User: How does a binder grip a surface crowded with arginine and lysine, whose charged tips sit on long, greasy stems? The target is a peptide chain release factor-like protein from Planctomycetota.

Target sequence: MPDETLHPAALSKRELLTQCESRRQRRSGPGGQHRNKVETAVVFTHTPTGIQGEASERRSQEQNRKVALFRLRVNLAIGSRRTIDLAKQEPSELWQARCKNRRIAVNSEHDDFPAVLAEALDVLAACGWDAKEATEFLAFSASQLTKLLQAEPRAFTELNRQREARGLSRLR

Starting minibinder: EEFYMRVYEVSPNVLKVVLRDEDGNEAVLYIYRNSPKEFTVEADGQIQVRKPTSEDEDDVIEDIIDEFFDKFIERREEERRNQ

This is the structural model for those sequences.
């Protein structure tokens, strides 16, 4: 059977929003320098996983929403695994579009980054966190895997945590 | 003060957005997708048609929600100042 759901980090923004509860918090009202500078913190909670993304450092609600949602997608990519059947599945269309000549082309700030990161981690997990098997499936190099994961250091930490738990050497 | 939001998909082309504050005040927004470049927005008994220029429908929907949320917050804060 096909996997009925995409990784939550790969959902459209619209689909992801319907799986979330959001809250916004106004800090103390007119106490600051100007009323226009009242910050609105934004928090998304992905209800099925409990994983959150938040932002309060931007000057507008819109900017905090964008940052919070992006952080949520990255946190989902790191903290949630989808089962991959390596025998029946291929790399996603997004992966194939971004991966050329054994190199993955995605800026860590691009909206595609969380989905690409999630796929790399899901394939790693399906391979028992063996980098060689994962890179062969994803058709890119070991140095490119390292570069991708190091673009979000918490993902690199997660890789090594999982490898250590299985008696594998840490990657550098 | 905290404010809460849930987004529900009523149908593939209709989103329902529910906002609440800590006191139980509630406001509801409906967003109807008429076409890729046209949305009908219904809130507080008022209906508006939006024809945004953005290519990303999700960004447009999120901007509509942000505007509604900001107005809801401002309204609640104004009511608290007048009490």
């Amino acid at each position: 059977m096909p996997d009925e759901t995409l990784h939550p980090a790969a959902l459209s923004k619209r689909e992801l929003l319907t799986q979330c509860e959001s809250r916004r918090q106004r800090r103390s009202g007119p106490g600051g320098q100007h009323r226009n500078k009242v910050e609105t913190a934004v928090v998304f909670t992905h209800t099925p996983t409990g994983i959150q993304g938040e932002a309060s450092e931007r000057r507008s609600q819109e900017q905090n929403r964008k940052v919070a949602l992006f952080r949520l997608r990255v946190n989902l990519a790191i903290g949630s695994r989808r089962t991959i059947d390596l025998a029946k599945q291929e790399p996603s269309e997004l992966w194939q579009a971004r991966c050329k000549n054994r190199r993955i082309a995605v800026n860590s700030e691009h909206d595609d980054f969380p989905a690409v990161l999630a796929e790399a981690l899901d394939v790693l997990a399906a391979c028992g966190w063996d980098a060689k098997e994962a890179t062969e499936f994803l058709a890119f190099s070991a140095s490119q895997l390292t570069k991708l994961l190091q673009a979000e250091p918490r993902a690199f930490t997660e890789l090594n945590r999982q490898r250590e738990a299985r008696g594998l050497s840490r990657l550098r | 003060e905290e404010f809460y939001m849930r987004v529900y998909e009523v149908s593939p082309n209709v989103l329902k957005v529910v906002l609440r504050d800590e006191d139980g005040n509630e406001a509801v927004l409906y967003i109807y997708r008429n076409s890729p470049k046209e949305f009908t927005v219904e809130a507080d008994g008022q209906i508006q048609v939006r024809k945004p220029t953005s290519e990303d429908e999700d960004d447009v929907i999120e901007d509509i929600i942000d505007e509604f949320f900001d107005k809801f917050i401002e309204r609640r804060e104004e009511e608290r100042r007048n009490q």

Reply: This design pairs its first strand with target S22 through R26, backbone to backbone, and lays an acidic helix against target K13, R24, R26 and R65. Every structure and binding verdict here is computed, not measured. Each variant is built on the baseline, the best design so far. Substitutions name binder positions, and their contact partners belong to the target.

User: What about E1V, E9N and P12E? Binder E1 and P12 bond through their backbones to R26 and R14, and E9 forms a salt bridge with R14.

Reply: Predicted binding is about the same. Both backbone bonds survive, probably because they need no particular side chain, and N9 hydrogen-bonds to R14.

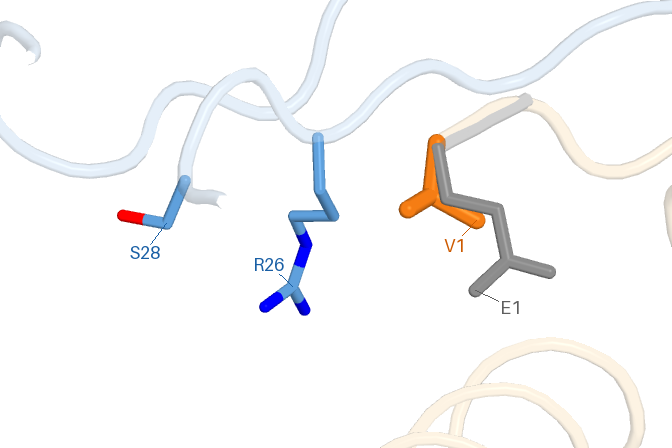
E1V near target R26 and S28, with the old side chain gray, the new one orange and target residues blue. Dashes in these pictures mark polar contacts in a single prediction; the text goes by what most predictions agree on, which may be fewer bonds.

User: And E2R, V14I and E77D? Binder E2 pairs with R23, V14 grazes R14, and E77 pairs with R26.

Reply: This is neither a better nor a poorer predicted binder. D77 keeps the salt bridge. R2 faces a like charge in R23 but hydrogen-bonds to Q25, which may compensate.

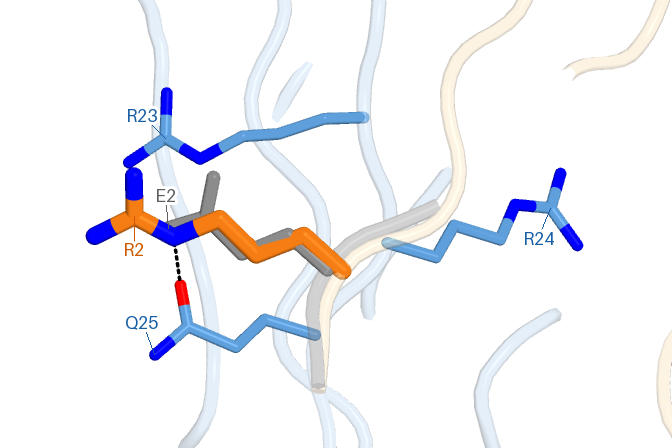
E2R with target R23, R24 and Q25.

User: F3H and D66H? Binder F3 makes a backbone bond with R24, while D66 bridges R24 and R65.

Reply: The prediction holds level. The strand pairing persists, and H66 hydrogen-bonds to both arginines, apparently an adequate substitute for the salt bridges.

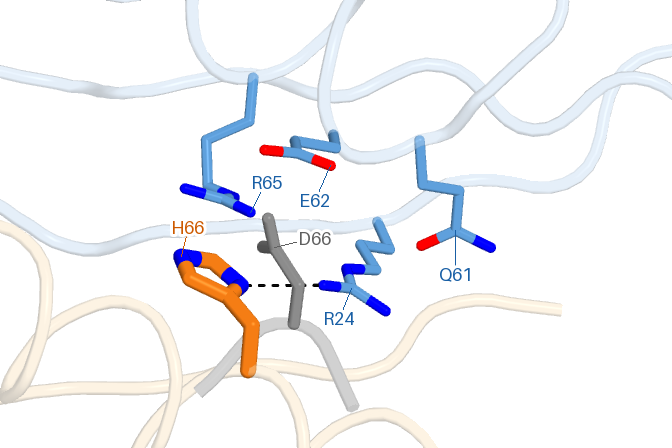
D66H with target R24, Q61, E62 and R65.

User: What of L15N, E62D and F69W? Binder L15 rests against R14, E62 against L17 and R65, and F69 against R24.

Reply: That makes a poorer predicted binder. W69 spreads across S22 to R24, but the shorter D62 leaves L17, and R14 loses its bonds to binder E9, S11 and P12. Either loss could contribute.

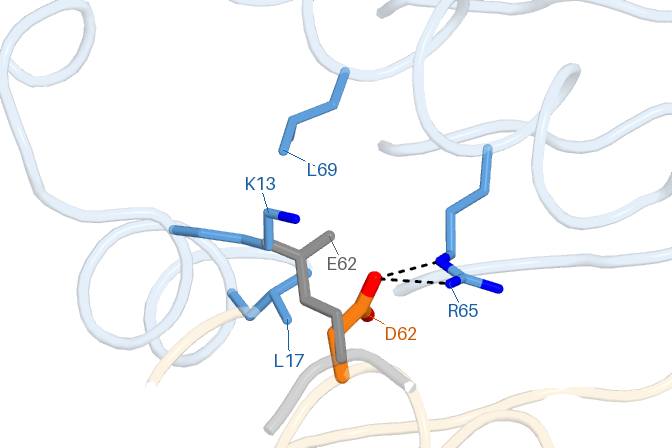
E62D with target K13, L17, R65 and L69.

User: E2S, R6M and E9D? Binder E2 and E9 pair with R23 and R14, and R6 contacts C20 and E21.

Reply: Predicted binding hardly moves. D9 retains its salt bridge, while S2 and M6 lie against R23 and E21, suggesting that neither position needs a charge.

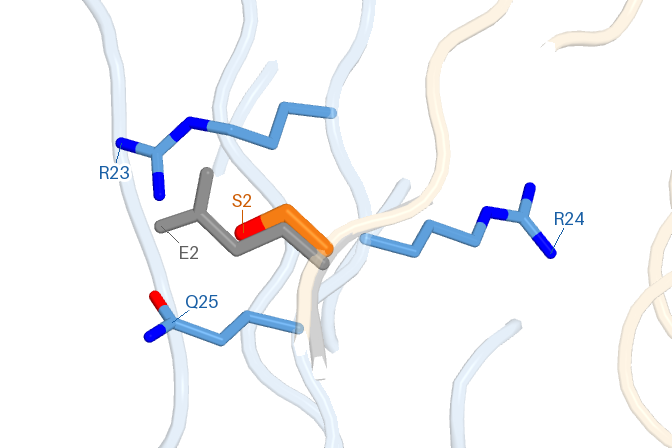
E2S with target R23, R24 and Q25.

User: Take F3Y, R6T and V7I. Binder F3 pairs with the R24 backbone, R6 bonds to the C20 backbone, and V7 brushes L17 and T18.

Reply: The result is a poorer predicted binder. Y3 reaches R26 and I7 meets L17, but T6 nearly loses touch with C20 and E21. Since methionine is tolerated there, reach may matter.

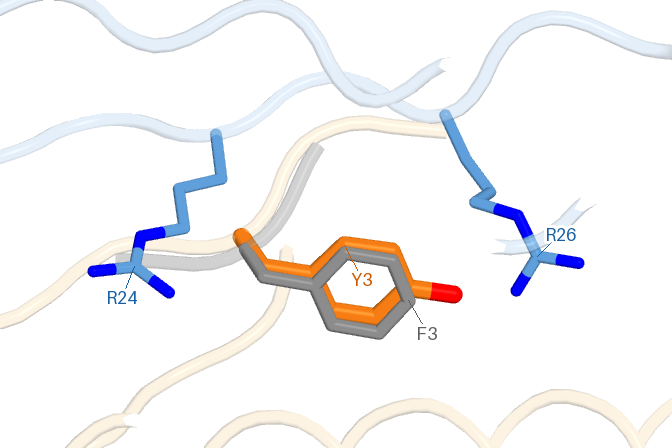
F3Y with target R24 and R26.

User: V7H and D70S? Both old residues make only glancing contact, V7 with L17 and T18, D70 with R26 and Q61.

Reply: This variant is a far poorer predicted binder. H7 meets L17, while binder R6 and S11 lose hydrogen bonds. A polar ring may unsettle the strand, though S70 could share the blame.

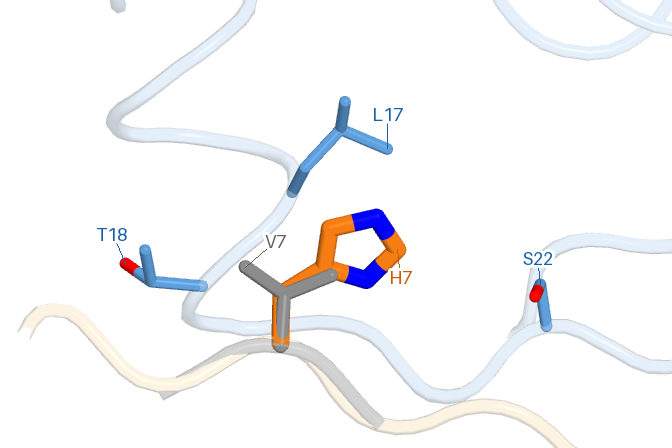
V7H with target L17, T18 and S22.

User: E2F, D58E and D70N? Binder E2 pairs with R23, D58 lies against K13, and D70 skims R26 and Q61.

Reply: It is a comparable predicted binder. F2 covers R23 and Q25, E58 hydrogen-bonds to S12 and the K13 backbone, and N70 bonds to Q61. These gains may offset the lost salt bridge.

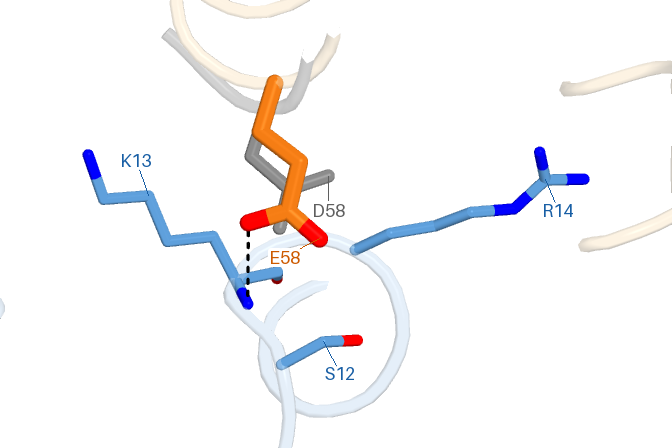
D58E with target S12, K13 and R14.

User: V7I, D63S and E77Q? Binder V7 grazes L17 and T18, and the two acids pair with R65 and R26, respectively.

Reply: The prediction stays much the same. I7 changes little and both salt bridges vanish, so these two appear dispensable.

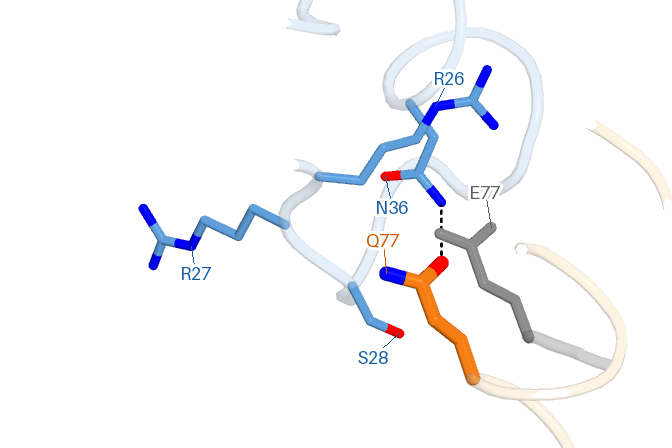
E77Q with target R26, R27, S28 and N36.

User: F3W, D56E and D66E? Binder F3 bonds to the R24 backbone, D56 brushes K13, and D66 bridges R24 and R65.

Reply: Again, predicted binding is level. W3 leans on R24 and R26, and E56 has no lasting partner. E66 keeps both salt bridges, so either acid seems to fit.

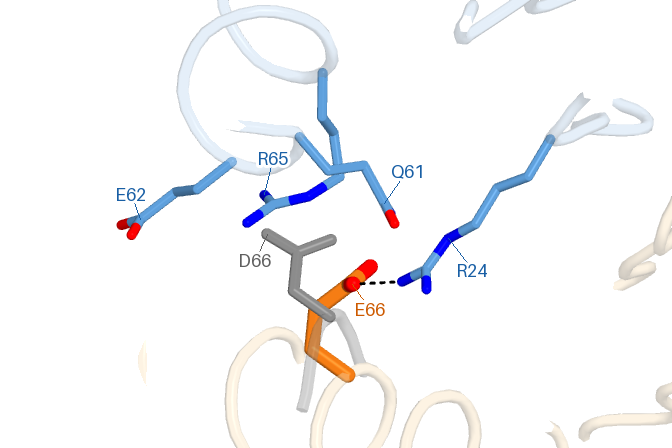
D66E with target R24, Q61, E62 and R65.

User: What about D58L and D70Q? Binder D58 rests on K13, and D70 lightly touches R26 and Q61.

Reply: Together they give a poorer predicted binder. L58 still meets K13, but Q70 finds no steady partner. Removing two acids may weaken attraction to this basic surface.

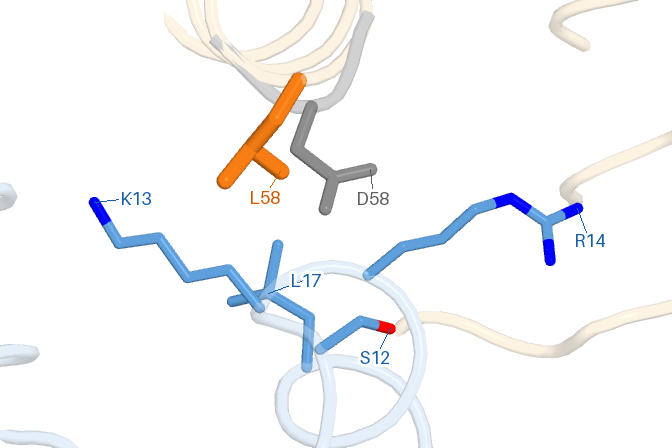
D58L with target S12, K13, R14 and L17.

User: V7A, D56I and D63W? Binder V7 skims L17 and T18, D56 skims K13, and D63 pairs with R65 near target E62.

Reply: There is no clear predicted change. A7 contacts L17, and I56 has no stable contact. W63 hydrogen-bonds to target E62, perhaps trading one attraction for another.

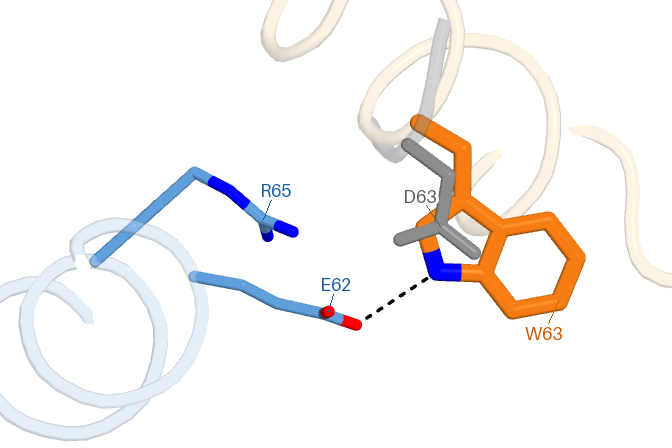
D63W with target E62 and R65.

User: M5L, V7L and E9Q? Binder M5 pairs with S22, V7 grazes L17 and T18, and E9 bridges to R14.

Reply: This is a similar predicted binder. L5 keeps the backbone bond and L7 settles against L17 and T18. Q9 gives up the salt bridge, but binder E57 and D58 take over R14, possibly compensating.

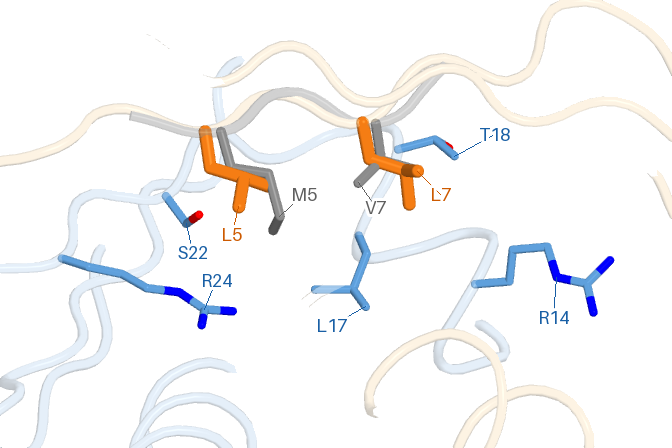
M5L and V7L with target R14, L17, T18, S22 and R24.

User: Y32I, D59E and D70E? Binder Y32 has no steady target contact, D59 pairs with K13, and D70 brushes R26 and Q61.

Reply: This is a better predicted binder and becomes the baseline. The longer E70 reaches K37 for a salt bridge, E59 only grazes K66, and I32 stays off the target. The new bridge may help, but these contacts cannot single out a substitution.

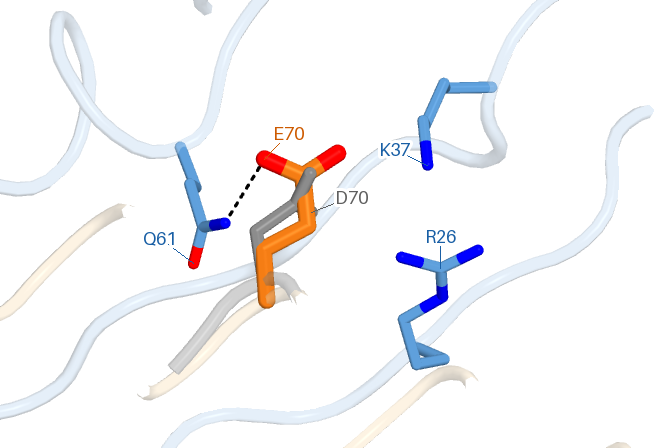
D70E with target R26, K37 and Q61.

User: R33I and E62L? Binder R33 has no lasting partner, and binder E62 forms a salt bridge with R65.

Reply: A better predicted binder results, and both substitutions carry forward. L62 nestles among K13, L17 and R65, plausibly matching the target's leucine and two greasy stems. I33 just brushes R14, and removing the arginine may ease repulsion. Binder D56 and E57 gain salt bridges, although the E9 and E70 bridges disappear.

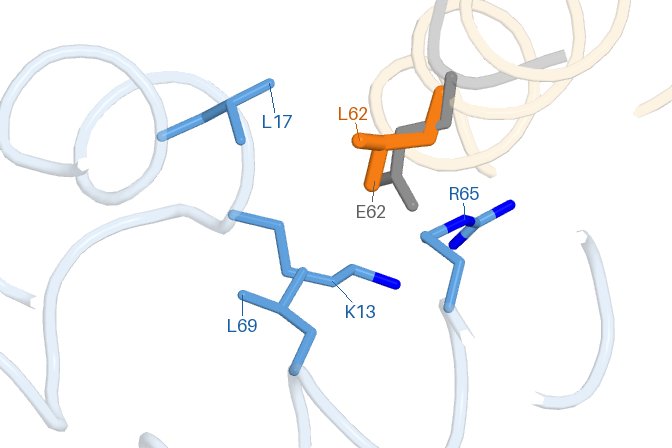
E62L with target K13, L17, R65 and L69.

User: D66T and I73W? Binder D66 bridges R24 and R65, and I73 lies against R26.

Reply: The pair yields a far poorer predicted binder. T66 loses both salt bridges, W73 extends onto R24, and binder D58 loses its bonds to R14. Unlike the tolerated histidine, threonine may be too short to bond with both arginines, or tryptophan may crowd the helix.

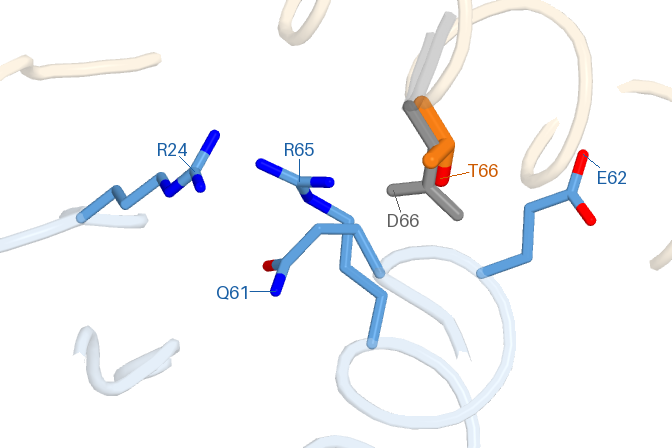
D66T with target R24, Q61, E62 and R65.

User: L62K and D66E? Binder L62 contacts K13, L17 and R65, and D66 bridges R24 and R65.

Reply: This is a much poorer predicted binder. K62 pairs with target E62 but abandons K13 and L17 and sits near the positive R65 and K66. E66 keeps its bridges and is tolerated on the earlier baseline, so lysine is the likelier cause.

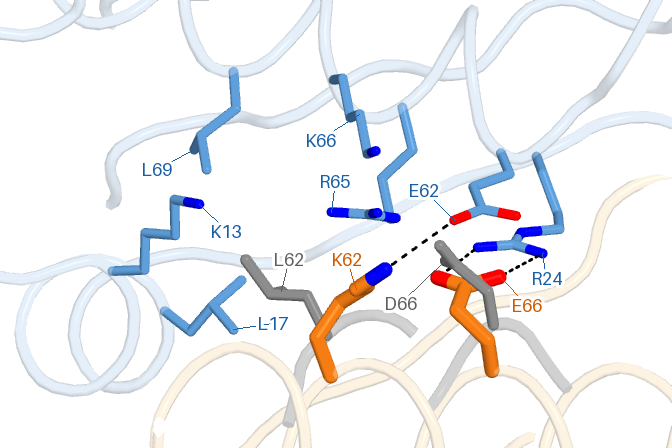
L62K and D66E with target K13, L17, R24, E62, R65, K66 and L69.

User: Which design comes out best?

Reply: The one carrying Y32I, R33I, D59E, E62L and D70E. It is a far better predicted binder than the start, with a confidently modelled interface.

Final sequence: EEFYMRVYEVSPNVLKVVLRDEDGNEAVLYIIINSPKEFTVEADGQIQVRKPTSEDEDEVILDIIDEFFEKFIERREEERRNQ

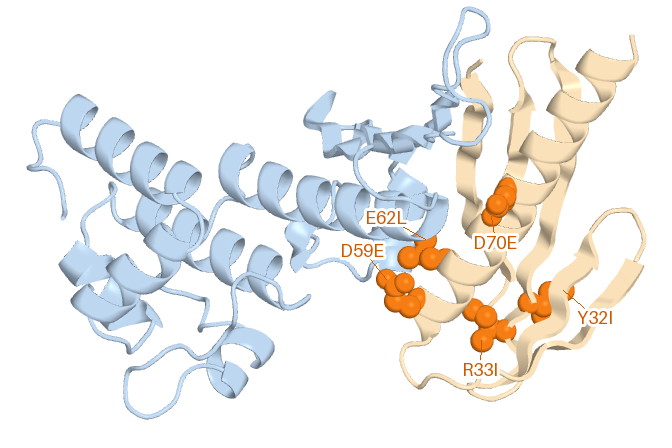
The final complex, with the target pale blue, the binder pale orange and the changed side chains as orange spheres.

User: So what does this target want?

Reply: The predictions favor backbone pairing from binder positions 1, 3 and 5 to target R26, R24 and S22, with considerable side-chain freedom. Position 6 seems to need a long side chain, and position 7 an aliphatic one beside target L17.

On the helix, they favor leucine at 62, surrounded by acids: positions 56 to 59 facing target K13 and R14, and 66 spanning target R24 and R65. The best design also has glutamate at 70, with F69 and I73 against target R24 and R26. Charges at 2, 9, 63 and 77 look optional.

Because the substitutions come in groups, individual blame is uncertain, but the predictions argue against lysine at 62, histidine at 7 with serine at 70, threonine at 66 with tryptophan at 73, and removing the acids at 58 and 70 together.